# Varying a nanobody against a Neorhizobium DUF4288 protein

The target was a DUF4288 domain-containing protein from Neorhizobium.

Target sequence: MELVVFGYQIVPGRDEPLAFAASLEECQREALFEREELRRNDPDIDPLGAMAIYRLTLAWPDVNGLLAVLNERTPLLDAIVVDRRLVGLVAD

Starting nanobody, numbered sequentially rather than by an antibody scheme: QLQLVESGGGLVQAGGSMRLSCAASRNFIISAMGWHRQAPGKQRELVAKILARYPNYADSVKGRFTISRDNTKNTVYLQMNSLKVEDTAVYYCAARVPGRREYYWGQGTQVTVSS

The two are predicted to dock like this:
């Protein structure tokens, strides 16, 4: 069984880390909020790069994949994401 | 539940240096981390915070303090150089999760700068 979630960059231009939401629209709202917080934190900040939004397809790992996550050999996201598609950008 | 564990406080002579650390004890995604301080009889004030790679400092610590973050350890550091007696305070770690305005707070660590 496959599930879909959406992930967005919380650091413009970087995938580490992503934050997640159930819809593209929610990712857009949250990414815009994070952009506002960055500008509030530093009013003299250089223009922010775009924040990517991805559609992630998730699948349950097999037993070996699950054990790798439980034993901290593999991050959870690496073990369960089977597809990642760029579906949006948030910019000014 | 997000927990923040501070370390590194203590006693230091004026002009000295000290490094504070704060680790999130759970596997949370953190959008902002920072440090506030509260001296006796004063209100808690921002010292430094970092969103993404963009630090912001209180004027009183600019040039003396450096905030940095290790995302692989979900840990923020505060390097404090050229310490002054007026830097004496309880230092609190703060962190914010994505999409939320409210901060989570650590229990605080005492920094005492003696002349």
């Amino acid at each position: 069984m496959e599930l879909v979630v959406f992930g967005y960059q919380i650091v413009p231009g970087r995938d580490e880390p992503l934050a997640f939401a159930a819809s593209l629209e929610e990712c857009q709202r949250e990414a815009l909020f994070e952009r506002e917080e960055l500008r509030r934190n530093d009013p003299d900040i250089d223009p922010l790069g775009a924040m990517a939004i991805y559609r992630l397809t998730l699948a349950w790992p097999d037993v070996n994949g699950l054990l790798a996550v439980l034993n901290e050999r593999t991050p959870l996201l690496d073990a369960i994401v089977v597809d990642r598609r760029l579906v949006g950008l948030v910019a000014d | 539940q997000l927990q923040l564990v501070e370390s590194g406080g203590g006693l230091v002579q004026a002009g000295g240096s000290m490094r504070l650390s704060c680790a999130a004890s759970r596997n949370f995604i953190i959008s902002a981390m920072g440090w506030h301080r509260q001296a006796p009889g004063k209100q808690r004030e921002l010292v430094a915070k970092i969103l993404a790679r963009y630090p912001n400092y209180a004027d009183s610590v600019k040039g003396r303090f450096t905030i940095s973050r290790d995302n692989t350890k979900n840990t923020v550091y505060l390097q404090m150089n050229s310490l002054k007696v007026e830097d004496t305070a309880v230092y609190y770690c703060a962190a914010r999760v994505p999409g939320r305005r409210e901060y989570y707070w650590g229990q605080g660590t005492q920094v005492t700068v003696s002349s």

All structures were predicted, and every change in binding was a computational model's judgment of those structures, not a measurement.

## 1. A52V

Ala52, in the nanobody's CDR2, rested against target Val11 and was replaced by valine. Predicted affinity was essentially unchanged, so the starting design remained the parent. Val52 met the same target residue, and its extra methyl groups found no new partner.

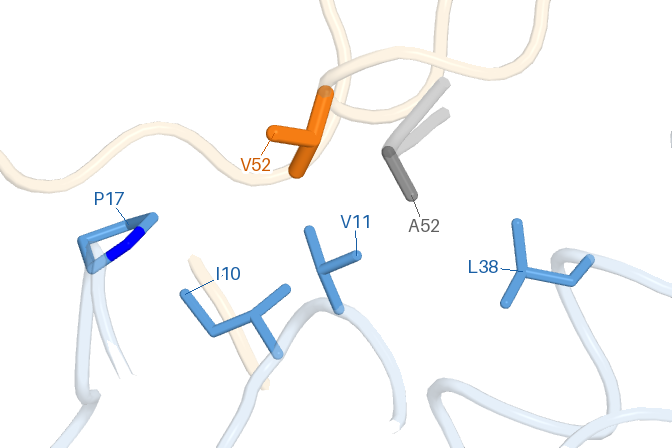
A52V near target Ile10, Val11, Pro17 and Leu38, with the old side chain gray, the new one orange and target residues blue. Throughout, dashed lines are the polar contacts of just the one model drawn; a bond that most other predictions lack is treated as absent in the text.

## 2. S31D

S31D put aspartate in place of a CDR1 serine that grazed target Ile10 and Glu34. The variant underperformed badly in silico and was dropped. It could not be placed reliably on the target, plausibly because the new carboxylate repelled that of Glu34.

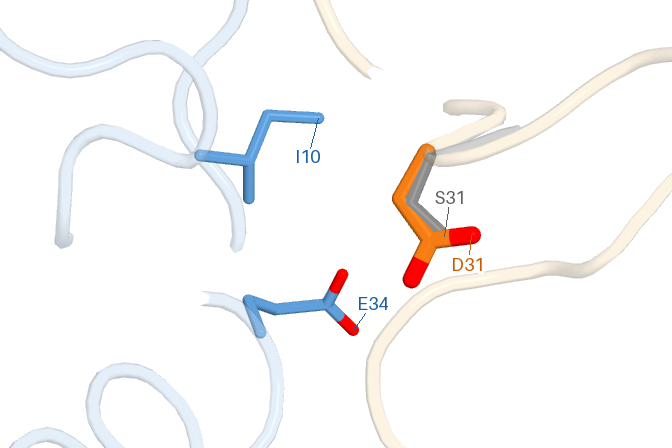
S31D overlaid on the parent's pose, with target Ile10 and Glu34.

## 3. R101E

In CDR3, Arg101 lay against target Phe33, close to the like charge of target Arg40. Reversing its charge with glutamate lowered predicted affinity, and arginine stayed. No dependable pose emerged. Arginine's contact with the aromatic ring may have been worth more than any relief from repulsion.

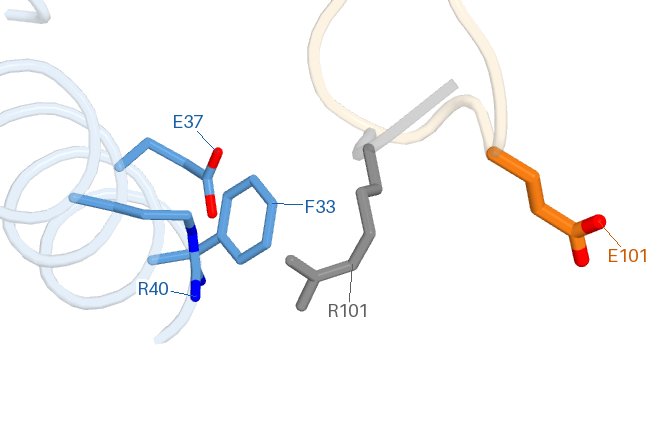
R101E overlaid on the parent's pose, with target Phe33, Glu37 and Arg40.

## 4. R100K

Arg100 of CDR3, which only brushed target Phe33, was exchanged for lysine. The variant performed on a par with the parent in silico and was not adopted. Lys100 made the same marginal contact, suggesting that either flexible, positive side chain suited this peripheral site.

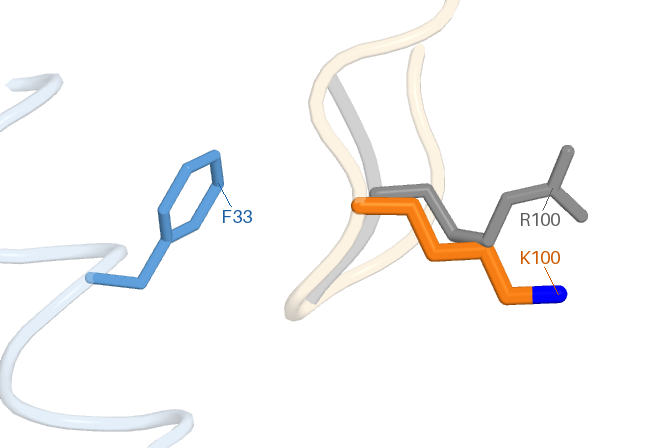
R100K beside target Phe33.

## 5. L51I

Leu51 in CDR2 sat against Glu37, Leu38 and Asn41 on a target helix, and was changed to its isomer isoleucine. Predicted affinity was much higher, and this variant became the parent.

Ile51 touched the same residues, but contacts shifted elsewhere. Nanobody Arg101 gained a salt bridge to target Glu30, and nanobody Arg96 leaned on target Phe33 instead of Glu37. Hydrogen bonds from nanobody Asn56 to target Asn41 and from nanobody Gly99 to target Glu34 were lost. Branching nearer the backbone may have seated the loops differently, though these exchanges did not clearly explain so large a gain.

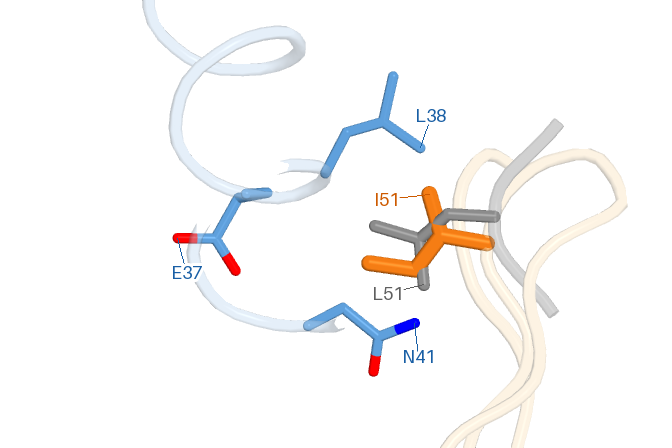
L51I with target Glu37, Leu38 and Asn41.

## 6. Y54M

Methionine replaced CDR2 Tyr54, whose side chain lay on target Leu38 and Ile45 while its backbone hydrogen-bonded to target Asn41. Predicted affinity fell sharply, so tyrosine was retained. The variant had no trustworthy pose. A flexible chain was probably a poor stand-in for tyrosine's rigid, hydroxyl-bearing ring.

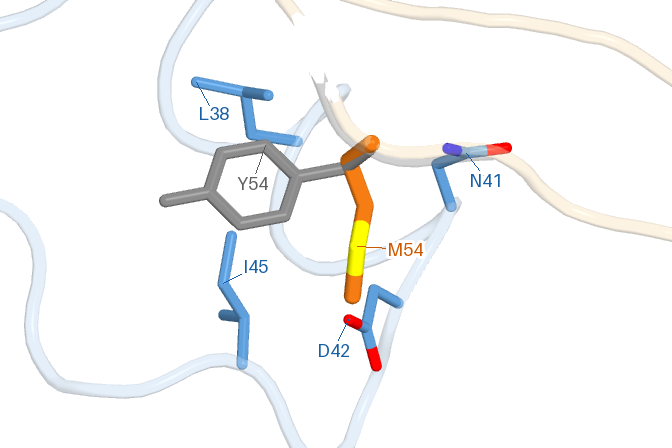
Y54M overlaid on the parent's pose, with target Leu38, Asn41, Asp42 and Ile45.

## 7. A52V

A52V was tried again, now beside Ile51 in CDR2, where the alanine still contacted target Val11. It underperformed in silico and was set aside. Val52 reached target Leu38 as well as Val11, so added contact did not mean a better fit. Since valine had been neutral beside Leu51, isoleucine may have left less room for it.

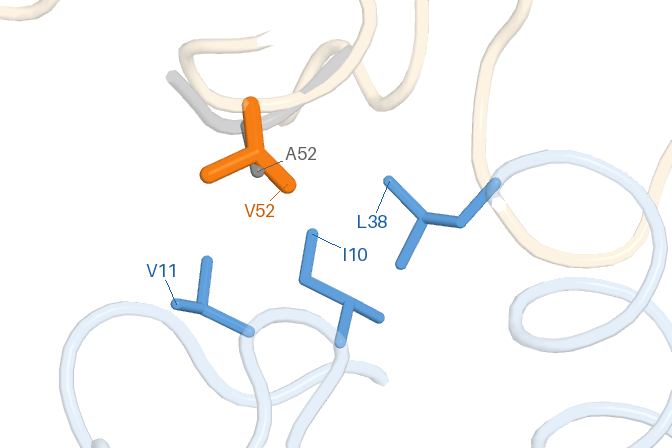
A52V with target Ile10, Val11 and Leu38.

## 8. S31I

CDR1 Ser31, still in faint contact with target Ile10 and Glu34, became isoleucine. Predicted affinity held level, and the parent was kept.

Ile31 pressed more fully against both residues, nanobody Arg53 reached target Val11, and nanobody Asn56 regained its hydrogen bond to the backbone of target Asn41. However, nanobody Ile29 left target Pro17, nanobody Arg96 left target Phe33, and nanobody Tyr54 lost its backbone hydrogen bond. Gains and losses apparently cancelled.

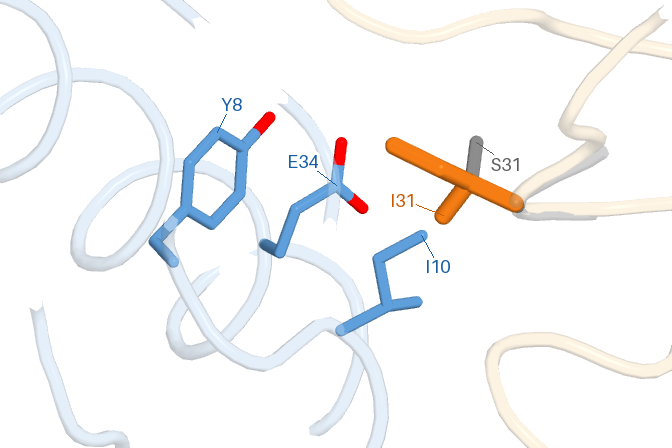
S31I with target Tyr8, Ile10 and Glu34.

## 9. V97P

Proline was substituted for Val97, a CDR3 residue with no consistent target contact. This variant outperformed the parent in silico and took its place.

Pro97 itself only skimmed target Glu34, but nanobody Ser31 and the backbone of nanobody Gly99 now hydrogen-bonded to that glutamate. Nanobody Lys49 also met target Asn41, while the salt bridge from nanobody Arg101 to target Glu30 disappeared. Proline restricts backbone motion and may have held CDR3 in a shape suited to Glu34.

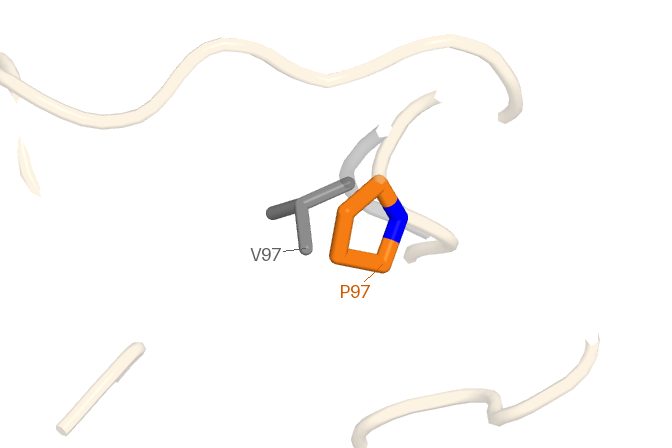
V97P, with no target residue near enough to be drawn.

## 10. P55H

Pro55 in CDR2 lightly touched target Asn41 and was changed to histidine. Predicted affinity was far lower, so proline remained. His55 made an equally faint contact, which left the loss unexplained. One possibility is that the proline supported the shape of CDR2.

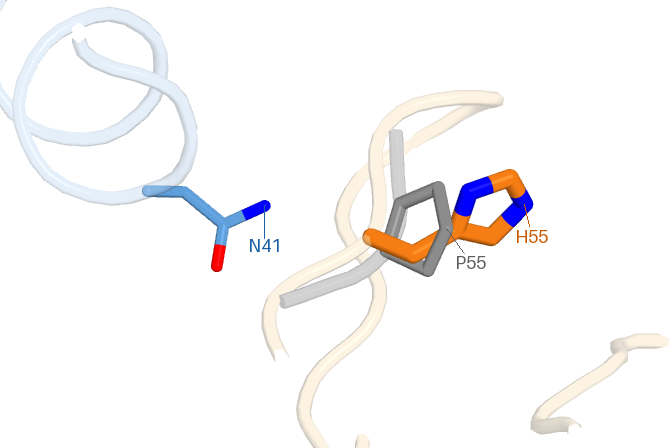
P55H beside target Asn41.

## 11. Y54F

Y54F removed the hydroxyl from CDR2 Tyr54, which contacted target Leu38 and Ile45 and bonded through its backbone to target Asn41. The variant underperformed by a wide margin in silico and was discarded. No reliable pose was found. Together with Y54M, this suggested that hydrophobic bulk was insufficient and the hydroxyl mattered, although the parent's contacts showed no partner for it.

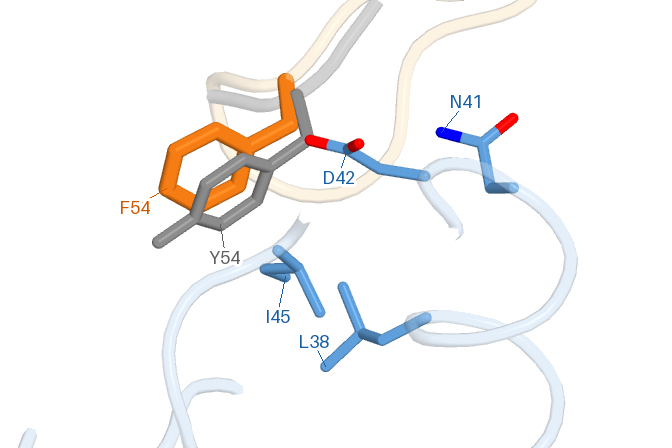
Y54F overlaid on the parent's pose, with target Leu38, Asn41, Asp42 and Ile45.

## 12. R100W

Tryptophan replaced CDR3 Arg100, which lay just within reach of target Phe33. Predicted affinity dropped, and the parent stood. The indole engaged Phe33 no more closely. Nanobody Arg101 recovered its salt bridge to target Glu30, but nanobody Lys49 lost its contact with target Asn41, and nanobody Gly99 its bond to target Glu34. The bulky ring may have disturbed the loop where lysine had not.

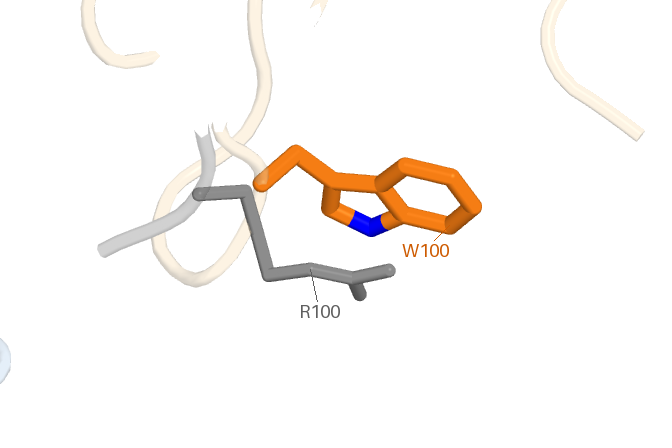
R100W, with no target residue close enough to show.

## 13. I29E

Ile29 of CDR1, nestled against target Pro17 and Phe20, was changed to glutamate. The result was a steep fall in predicted affinity, and isoleucine was kept. The variant's placement was uncertain, but a carboxylate is costly to strip of water and probably suited this nonpolar patch poorly.

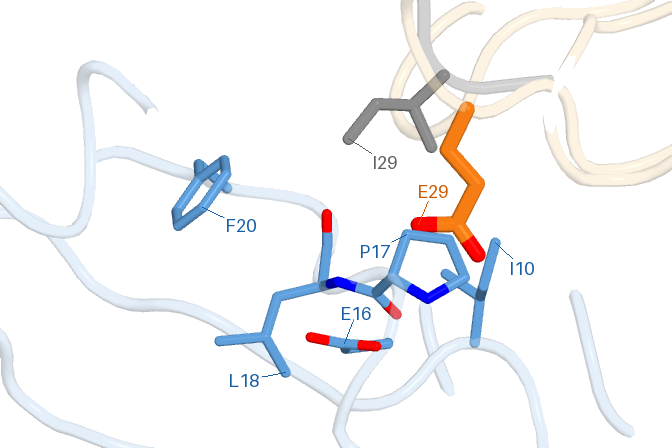
I29E overlaid on the parent's pose, with target Ile10, Glu16, Pro17, Leu18 and Phe20.

## 14. I30F

Ile30, also in CDR1, made glancing contact with target Ile10 and was replaced by phenylalanine. In silico, the variant underperformed, and it went no further. Phe30 touched the target just as lightly, so the contacts offered no explanation. The ring may have fitted less well within the nanobody's own loop.

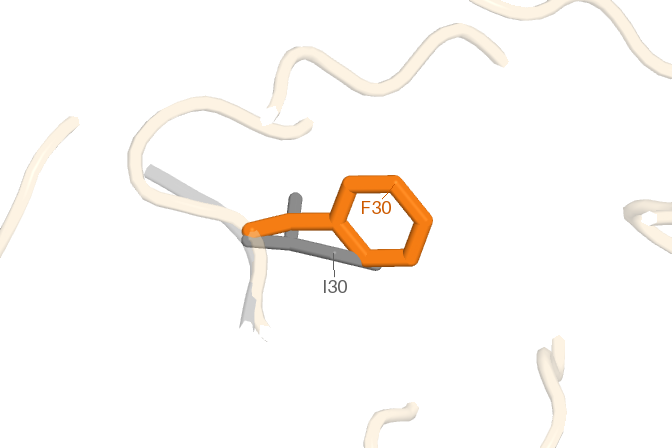
I30F, with no target residue within drawing distance.

## 15. R96K

R96K placed lysine at a CDR3 position where arginine formed a salt bridge with target Glu34 and lay against target Glu37. Predicted affinity was much lower, and the parent was unchanged.

Lys96 kept the salt bridge but not the Glu37 contact, and nanobody Ile29 lost target Pro17. New contacts did not compensate: nanobody Arg26 paired with target Glu72, while nanobody Arg53 and Pro98 touched target Val11 and Glu34, respectively. Arginine's reach and flat guanidinium group seemed to matter beyond its charge.

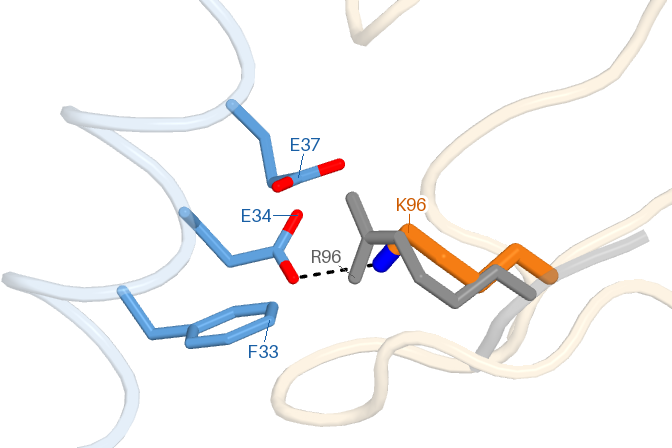
R96K with target Phe33, Glu34 and Glu37.

## 16. I51L

CDR2 Ile51, in contact with target Glu37, Leu38 and Asn41, was returned to leucine with Pro97 now present. The reversion underperformed in silico and was not kept. Leucine again touched the same residues. This agreed in direction with variant 5 and pointed to side-chain shape as the difference.

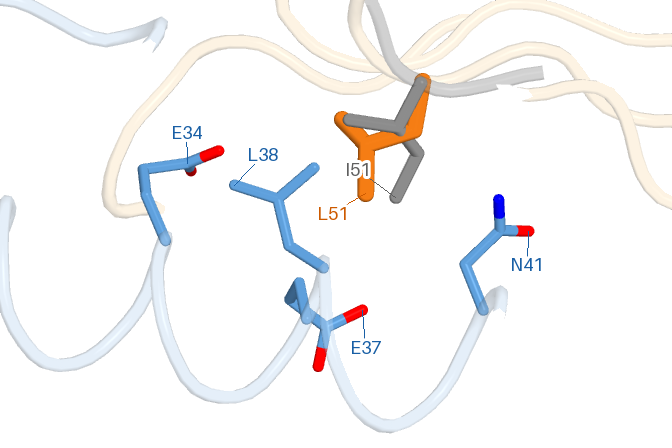
I51L with target Glu34, Glu37, Leu38 and Asn41.

## 17. I51Q

The same Ile51, lying against target Glu37, Leu38 and Asn41, was next changed to glutamine. Predicted affinity was higher, making this variant the parent.

Gln51 gave up Glu37 but stayed against Leu38, and it hydrogen-bonded to target Asn41 and to both the side chain and backbone of target Glu34. Nanobody Lys49 gained a hydrogen bond to Asn41 as nanobody Tyr54 lost its own, and nanobody Ala52 and Arg53 settled against target Leu38 and Arg14, respectively. An amide can both donate and accept hydrogen bonds, so it likely satisfied polar groups that leucine and isoleucine could only cover.

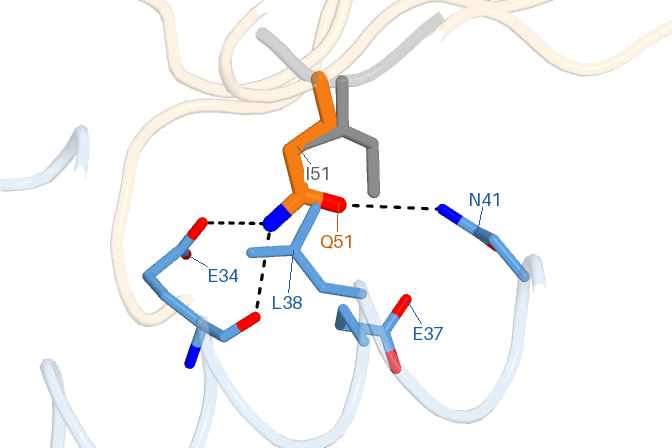
I51Q with target Glu34, Glu37, Leu38 and Asn41.

## 18. R53E

Glutamate replaced CDR2 Arg53, which rested against target Arg14 despite their shared positive charge. Predicted affinity hardly moved, and arginine was retained. Glu53 formed a salt bridge with Arg14, but the pairing may only have offset the lost packing and the cost of displacing water.

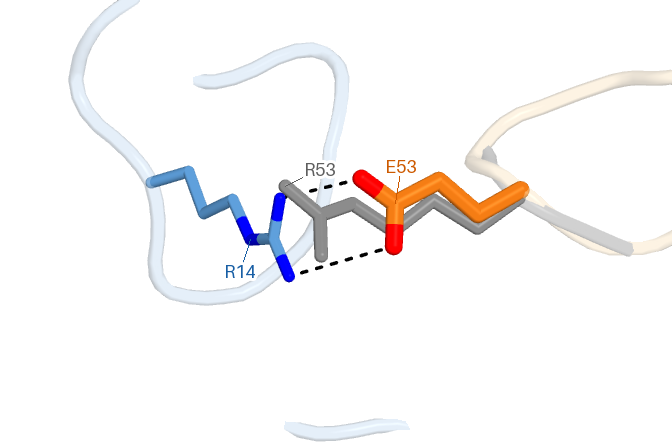
R53E beside target Arg14.

## The final design and what the predictions favor

Variant 17 was the best overall, with far higher predicted affinity than the starting nanobody. It differed from the start by V97P and by L51Q, reached through isoleucine.

Final sequence: QLQLVESGGGLVQAGGSMRLSCAASRNFIISAMGWHRQAPGKQRELVAKIQARYPNYADSVKGRFTISRDNTKNTVYLQMNSLKVEDTAVYYCAARPPGRREYYWGQGTQVTVSS

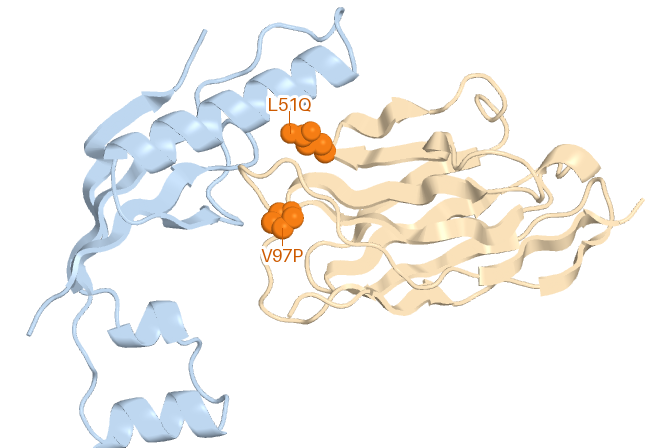
The final complex, with the target pale blue, the nanobody pale orange and the side chains changed by L51Q and V97P as orange spheres.

The confidently modelled interface centered on the target helix bearing Glu34, Leu38 and Asn41. Around target Glu34, the predictions favor arginine at nanobody position 96, supported by hydrogen bonds from Ser31, Gln51 and the Gly99 backbone. Target Asn41 drew hydrogen bonds from nanobody Lys49, Gln51 and Asn56. At position 51, which linked these two polar sites, the predicted preference is glutamine, then isoleucine, then leucine.

Around this center, the predictions favor nanobody Tyr54 over target Leu38 and Ile45, a small residue at 52 against target Val11, a nonpolar one at 29 by target Pro17, and arginine at 101 against target Phe33. Nanobody Pro98 covered target Ile10 and Ala19 but was never varied. Prolines at 55 and 97 are also favored, probably for loop shape.

On the nanobody, the predictions argue against acidic residues at 29, 31 and 101, large aromatics at 30 and 100, and even the conservative-looking Y54F and R96K. They tolerate isoleucine at 31, glutamate at 53 and lysine at 100 without rewarding them. Overall, they favor a binder that meets the helix's polar groups with well-placed hydrogen bonds while keeping the neighboring nonpolar patches covered.